# Substitutions in a minibinder against a Fibrobacterota alpha/beta hydrolase

The target was an alpha/beta hydrolase from Fibrobacterota.

Target sequence: MNYLIVPGLNNSGPKHWQSFWEKSLPNATRVIQRCWDHPEKADWVETLDKCIQQLNADTILVAHSLGVCTTVNYLLKAKSQGGVPPYIKGAFLVSPSDVDNVELIGNFAPMPLEKLPIPACVVASENDPFVSMERSEFFASAWGVKLFNAGALGHINSDSDLGEWEQGRKFLAEFESTEVLK

Starting binder sequence: LKGKSKKELKNIFVKVLGNLFLARVKILWSVRKKHKEGVSPEELKKLQEKNFKKAKEKQLKKLKGSEELSKKFTKIYKDRMAEFKENVKRVLSE

This is the structural model for those sequences.
Amino acid sequence: MNYLIVPGLNNSGPKHWQSFWEKSLPNATRVIQRCWDHPEKADWVETLDKCIQQLNADTILVAHSLGVCTTVNYLLKAKSQGGVPPYIKGAFLVSPSDVDNVELIGNFAPMPLEKLPIPACVVASENDPFVSMERSEFFASAWGVKLFNAGALGHINSDSDLGEWEQGRKFLAEFESTEVLK
Amino acid sequence: LKGKSKKELKNIFVKVLGNLFLARVKILWSVRKKHKEGVSPEELKKLQEKNFKKAKEKQLKKLKGSEELSKKFTKIYKDRMAEFKENVKRVLSE
């Protein structure tokens, strides 16, 4: 299994769990956006699409924050345009950004609310200052996917100080075994 | 912060860090705009470091009454200021 890391706004620095997973997951790579600080939805989705087109093995998308919104937009666009590539086996969607309620990222609004065409899951934090648990539950329900409650981990970012985030690795393993590899 | 539970203090701290992050992004957008308007890179670096320090002081006030959280926040802020300076350099070179 390969993994494609999809960071959010301002990329994921060296203390972010995504940076630890990029090194520790087998055959992991990272999407590199041209502009991390002033994102444009079309550019971010196009960059993700180009990264996906270069893949040559079964892959899980591992997205955080605005990277979740980017991934959802990609999946639904691909669904409407001939389907998601069959080697994209799932999406692990951590702390979905609430683009409908955060002004700085309102150019990504509205968050698509259609059922996702591939296996996916949401991981949500009880005290995320950028997306409430209720909003994450709403997204998971609309996408037709399972939600993992991570507890009170803030935005599940560098400030959460998670390192490898062993709990999150357990969520990923459960998702793979129950939804992806079934 | 008098009478706050451990859980409430954690939530306040997470919110304070989130606000600092949003302030950084807003300031970087201002850097892009002012650079396009012809403000010198040297003036922008000094002004925007001052503005980020003001944003930090605003958030630090919310931690008044907890020396532990104030110290932890100040340590994190040092890393955030270093990152901010690199972000400003990147924006000015685009």
């Amino acid at each position: 299994m390969n993994y494609l890391i999809v960071p959010g706004l301002n990329n994921s620095g060296p203390k972010h769990w995504q940076s630890f997973w990029e090194k520790s997951l087998p055959n992991a790579t990272r999407v590199i956006q041209r502009c991390w600080d002033h994102p444009e939805k079309a550019d971010w989705v196009e960059t993700l699409d180009k990264c996906i087109q270069q893949l040559n093995a079964d892959t899980i998308l591992v997205a955080h924050s605005l990277g979740v919104c980017t991934t959802v937009n990609y999946l639904l666009k691909a669904k409407s345009q001939g389907g998601v590539p069959p080697y994209i086996k799932g999406a692990f969607l951590v702390s979905p950004s609430d683009v409908d309620n955060v002004e700085l990222i309102g150019n990504f609004a509205p968050m698509p609310l259609e059922k996702l065409p591939i296996p996916a899951c949401v991981v949500a934090s009880e005290n995320d200052p950028f997306v409430s648990m209720e909003r994450s539950e709403f997204f998971a329900s609309a996408w037709g996917v399972k939600l993992f409650n991570a507890g009170a981990l803030g935005h599940i970012n560098s400030d959460s100080d998670l390192g490898e985030w062993e709990q999150g690795r357990k969520f990923l393993a459960e998702f793979e075994s129950t939804e992806v590899l079934k | 912060l008098k009478g706050k539970s451990k859980k409430e203090l954690k939530n306040i701290f997470v919110k304070v860090l989130g606000n600092l992050f949003l302030a950084r992004v807003k300031i970087l957008w201002s850097v892009r705009k002012k650079h396009k308007e012809g403000v010198s890179p040297e003036e922008l670096k000094k002004l925007q470091e001052k503005n980020f320090k003001k944003a930090k002081e605003k958030q630090l006030k919310k931690l008044k009454g907890s020396e532990e959280l104030s110290k932890k926040f100040t340590k994190i802020y040092k890393d955030r200021m270093a990152e901010f300076k690199e972000n400003v350099k990147r924006v000015l070179s685009e």

All complexes were modeled and all outcomes were predicted from them, not measured.

1. The binder mutant Leu22→Ala/Arg90→Phe showed a large predicted loss against the starting design, which remained the reference (the best design so far, on which each mutant was built). Leu22, in helix 1, had rested against target Leu104 and Phe130, while Arg90, in helix 3, had made no lasting target contact. The mutant could not be placed reliably on the target. Alanine may have been too small to cover the hydrophobic patch, but the effects of the two substitutions could not be separated.

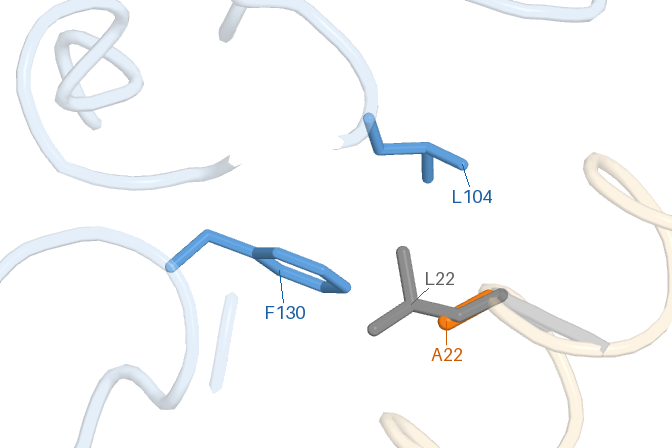
Binder Leu22→Ala, with the old side chain in gray, the new one in orange, and target Leu104 and Phe130 in blue. These views use one predicted model apiece and draw its polar contacts as dashes; the text follows the consensus of the predictions, so the two can differ.

2. Leu17→Tyr produced a large predicted loss and was dropped. Both side chains lay against target Asp159 from helix 1, so the contacts alone did not explain the result. The larger, more rigid ring may have fitted poorly there.

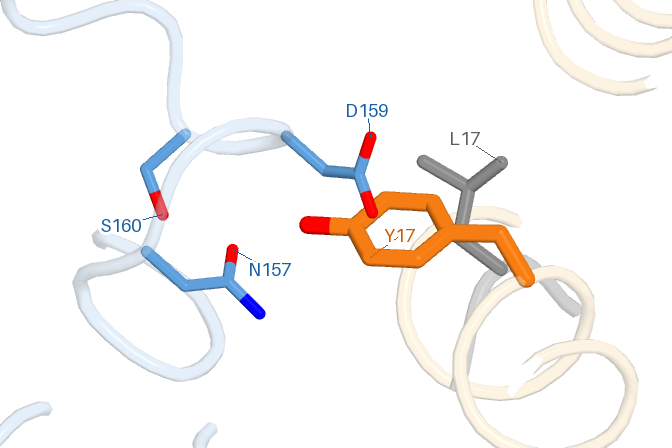
Binder Leu17→Tyr with target Asn157, Asp159 and Ser160.

3. Val25→Ile gave a predicted gain, and this mutant became the reference. Valine at this helix 1 position had contacted target Leu9 and Leu104; isoleucine kept both partners and also reached target Asn10. Its extra carbon probably filled spare room while preserving a branched, nonpolar shape suited to the target leucines.

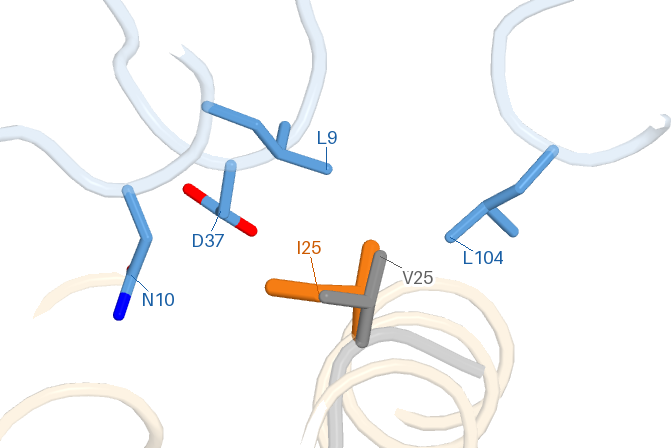
Binder Val25→Ile with target Leu9, Asn10, Asp37 and Leu104.

4. Leu28→Arg led to a predicted loss and was not kept. Leucine, in helix 1, had sat against target Asp37, and arginine maintained that contact while adding a salt bridge. Binder Arg32 already paired with the same aspartate, so another positive charge may have offered too little to repay the cost of ordering and partly desolvating a long side chain.

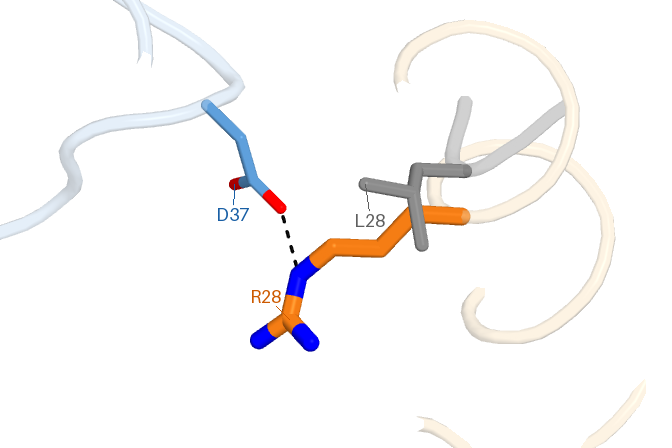
Binder Leu28→Arg beside target Asp37.

5. Val14→Ala yielded a predicted gain and was carried forward with Ile25. Valine, in helix 1, had pressed against target Pro129 and Gly154, whereas alanine only grazed these residues and target Asn127. Binder Lys10 exchanged a hydrogen bond to the backbone of target Ala152 for one from its own backbone to Asn127, and binder Asn11 lost its bond to Asn127. Binder Asn87 gained a hydrogen bond to target Asn10, although binder Glu94 came near the like charge of target Asp37. These scattered changes suggested that the smaller side chain let the binder settle differently against the target loops.

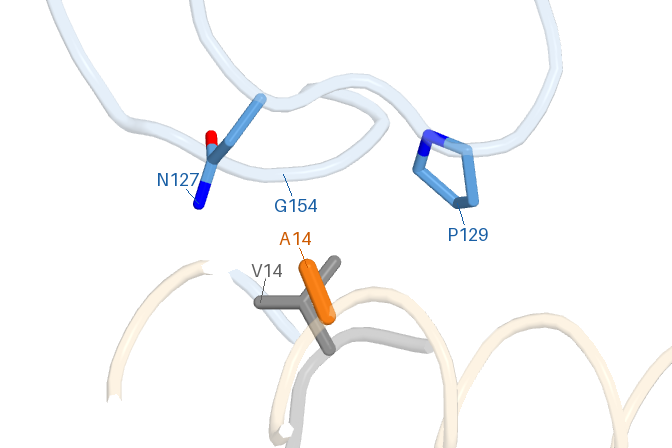
Binder Val14→Ala with target Asn127, Pro129 and Gly154.

6. Leu17→Gly/Leu22→Met left predicted binding about the same, and the reference stood. Glycine gave up most of the contact with target Asp159, while methionine covered target Leu104 and Phe130 as leucine had. Elsewhere, binder Asp79 came to rest on target Lys15, and binder Arg90 hydrogen-bonded to target Asn10 and lay against target Trp36. Leu17 thus seemed dispensable in this setting, although opposing effects could have canceled.

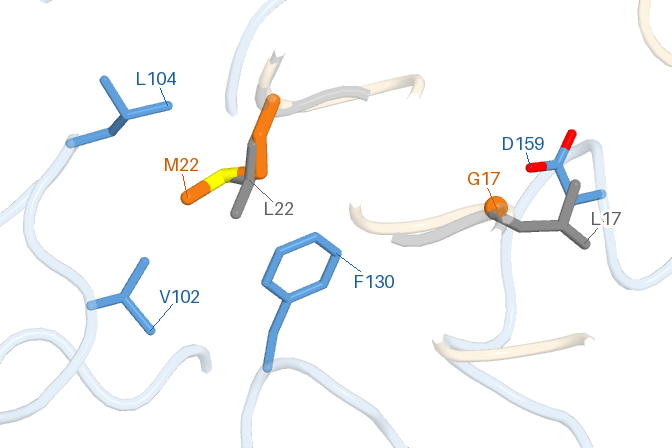
Binder Leu17→Gly/Leu22→Met with target Val102, Leu104, Phe130 and Asp159.

7. Ile76→Lys/Lys78→Glu, in helix 3, made no appreciable predicted difference and was not adopted. Isoleucine had only brushed target Asp159. Lysine lay along that residue, hydrogen-bonded to its backbone and formed a salt bridge with target Asp161, while position 78 had no consistent partner in either form. The lysine complemented this acidic patch, but competition from water may have limited the value of its new bonds.

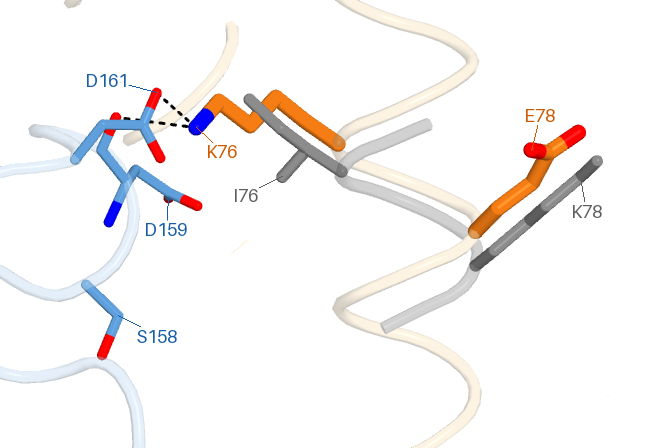
Binder Ile76→Lys/Lys78→Glu with target Ser158, Asp159 and Asp161.

8. Leu28→Arg, made this time on the reference containing Ala14, resulted in a predicted loss and was discarded. Arginine again added a salt bridge to the existing contact with target Asp37. The hydrogen bond from binder Asn87 to target Asn10 disappeared, as did the presumably unfavorable approach of binder Glu94 to Asp37. Losses in both backgrounds suggested that leucine suited this site better, despite the neighboring negative charge.

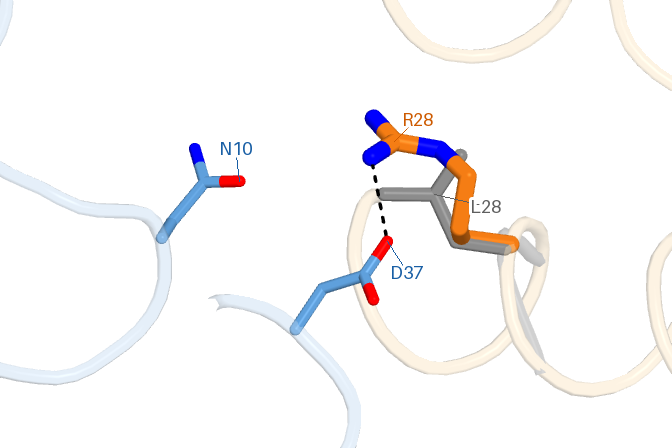
Binder Leu28→Arg with target Asn10 and Asp37.

9. Ala82→Lys was essentially neutral in the prediction, leaving the reference in place. Neither side chain engaged the target consistently from this helix 3 position, which probably explained the tolerance for added length and charge.

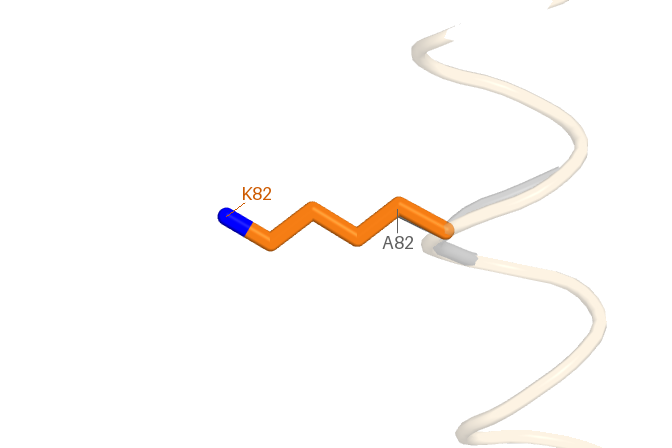
Binder Ala82→Lys, with no target residue near enough to be drawn.

10. Leu17→Glu/Arg32→Met caused a large predicted loss and was set aside. In the reference, Leu17 had contacted target Asp159 and Arg32 had formed a salt bridge with target Asp37; the mutant had no dependable binding geometry. The substitutions would have placed a negative charge beside one aspartate and removed a positive partner from the other. Either or both could have been responsible.

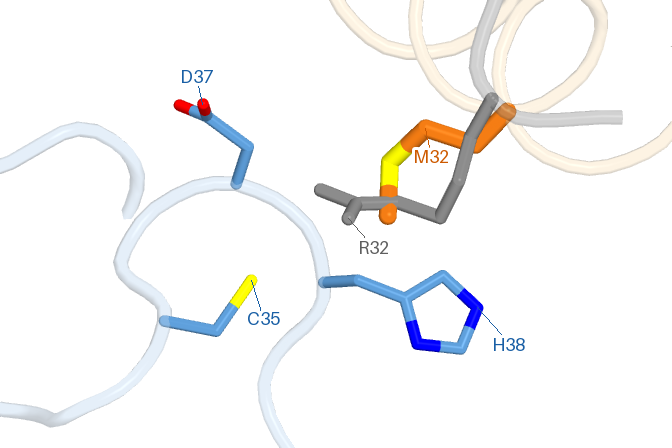
Binder Arg32→Met with target Cys35, Asp37 and His38.

11. With Phe84→His, the prediction was about unchanged, and the reference was retained. This helix 3 position made no persistent target contact with either ring, consistent with its having little direct role in recognition.

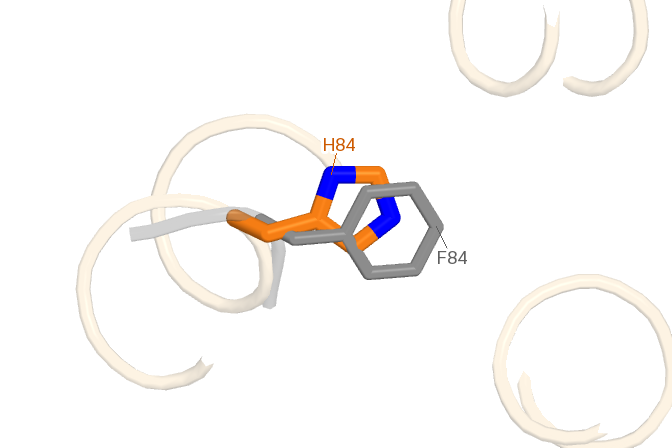
Binder Phe84→His, with no target residue within drawing distance.

12. Asn11→Thr brought neither a predicted gain nor a loss and was not carried forward. Asparagine, in helix 1, had made only glancing contact with target Asn127 in the reference. Threonine sat more closely against it, but that local adjustment apparently mattered little.

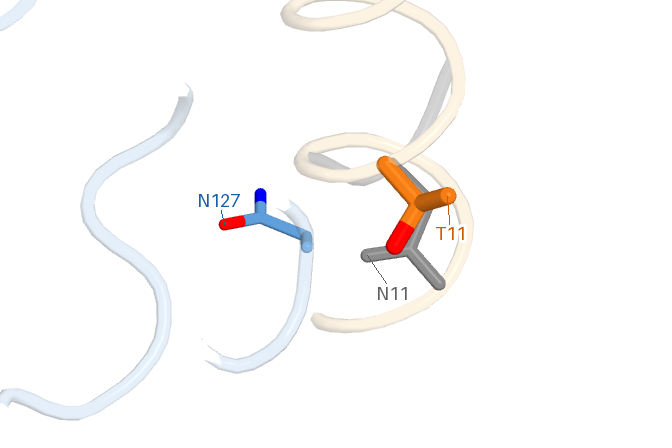
Binder Asn11→Thr beside target Asn127.

13. Phe21→Glu/Arg80→Gln registered a predicted loss, so the reference stood. Phe21, in helix 1, had spanned target Leu9, Asn10 and Phe130. Of these, glutamate kept only Phe130, and it hydrogen-bonded to target Asn157 while bringing its charge close to target Asp159. In helix 3, glutamine replaced the Arg80 salt bridge to Asp159 with a hydrogen bond. Binder Ile25 and Asn87 also lost their contacts with Asn10. Reduced nonpolar coverage and poorer charge pairing were both plausible causes, and neither substitution was tested alone.

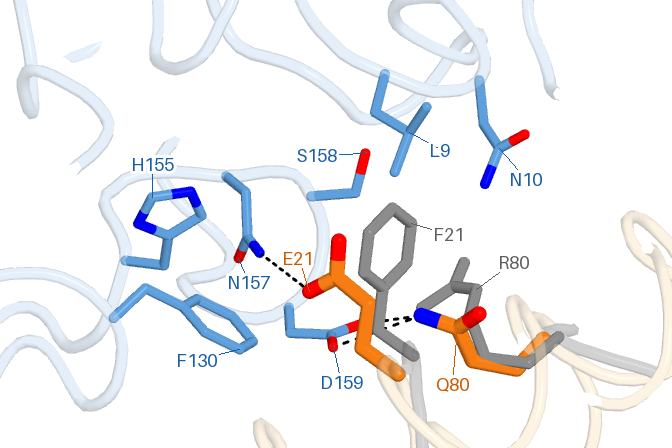
Binder Phe21→Glu/Arg80→Gln with target residues including Leu9, Asn10, Phe130, Asn157 and Asp159.

14. Leu22→Val/Ala82→Glu produced a predicted gain and became the new reference. Valine preserved the contacts with target Leu104 and Phe130, and position 82 still had no regular target partner. Binder Arg90 gained a hydrogen bond to target Asn10 and contact with target Trp36, although the same additions had accompanied no gain in mutant 6. A more compact residue at position 22 may have improved the fit, but a contribution from Glu82 could not be excluded.

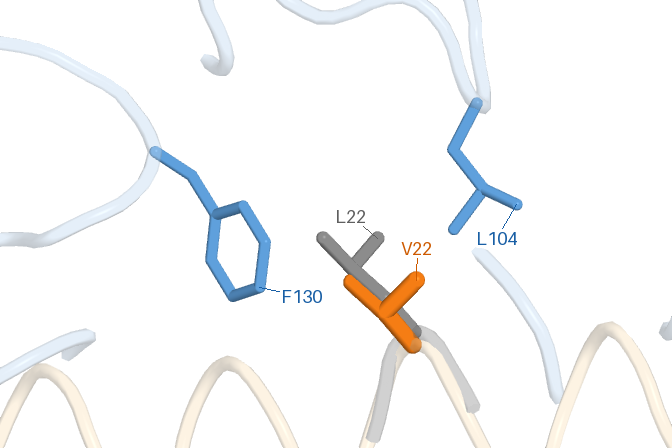
Binder Leu22→Val with target Leu104 and Phe130.

15. Ile25→Tyr incurred a large predicted loss, and isoleucine was retained. Tyrosine still met target Leu9 and Leu104 but contacted target Asp37 in place of Asn10. Binder Lys26 and Trp29 both lost contact with Leu104, and binder Asn87 lost its hydrogen bond to Asn10. Together with mutant 3, this suggested a space that accommodated a little more than valine, but in which an aromatic ring displaced neighboring contacts.

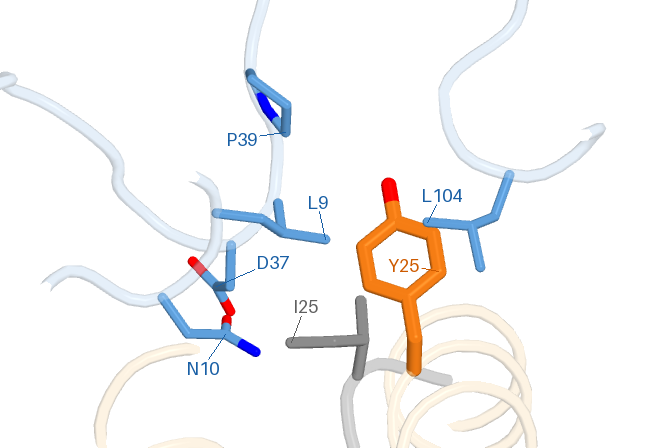
Binder Ile25→Tyr with target Leu9, Asn10, Asp37, Pro39 and Leu104.

16. Val91→Ile was predicted to be about level with the reference and was not kept. Both side chains, in helix 3, only skimmed target Asp37. Binder Arg90 lost its contacts with target Asn10 and Trp36, while binder Asp79 gained packing against target Lys15 and binder Glu94 no longer lay close to Asp37. These changes may have been minor or may have offset one another.

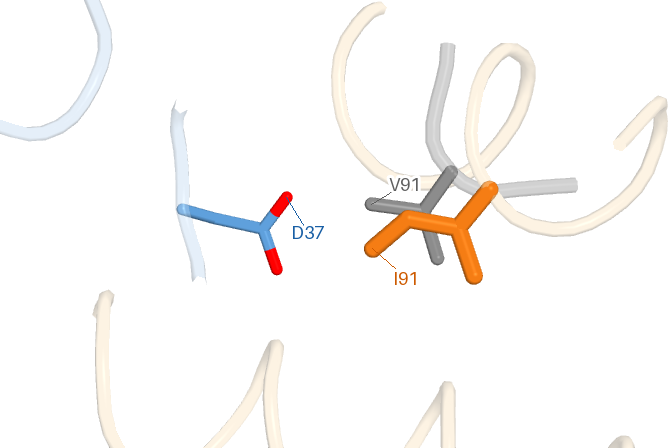
Binder Val91→Ile beside target Asp37.

The best design overall was mutant 14, which carried Val14→Ala/Leu22→Val/Val25→Ile/Ala82→Glu. It showed a large predicted gain over the starting design, and its interface was modeled with confidence.

Final binder sequence: LKGKSKKELKNIFAKVLGNLFVARIKILWSVRKKHKEGVSPEELKKLQEKNFKKAKEKQLKKLKGSEELSKKFTKIYKDRMEEFKENVKRVLSE

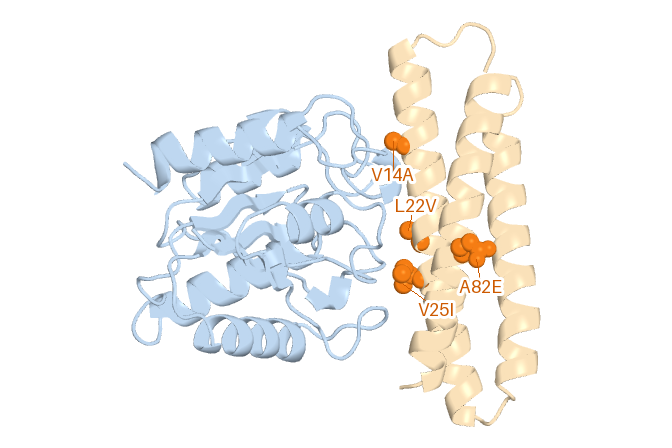
The final complex, with the target in pale blue, the binder in pale orange and the side chains that differ from the start as orange spheres.

Taken together, the predictions favored a closely fitted nonpolar face on binder helix 1, with Phe21, Val22 and Ile25 covering target Leu9, Asn10, Leu104 and Phe130. Size mattered: isoleucine was preferred to valine and strongly preferred to tyrosine at binder position 25, while alanine was preferred to valine at position 14. Position 22 appeared to suit a medium-sized nonpolar side chain, although it was only changed in double mutants. Farther along the helix, Lys26 and Trp29 lay against target Leu104, and Leu28 against target Asp37. Trp29 also contacted target His38 and hydrogen-bonded to the Asp37 backbone.

Around this face, the favored design paired binder Arg32 and Arg90 with target Asp37, binder Arg80 with target Asp159, and binder Asp79 with target Lys15. Hydrogen bonds linked binder Asn87 and Arg90 to target Asn10, and the binder Lys10 backbone to target Asn127. The value of each of these polar contacts was not isolated.

The predictions argued against tyrosine at binder positions 17 and 25 and arginine at 28. Less directly, the double mutants argued against glutamate at 17 or 21, near target Asp159, against alanine at 22, and against removing the interface arginines. Substitutions at the margin of the interface or away from it generally changed little, and an added salt bridge was not enough for a predicted gain.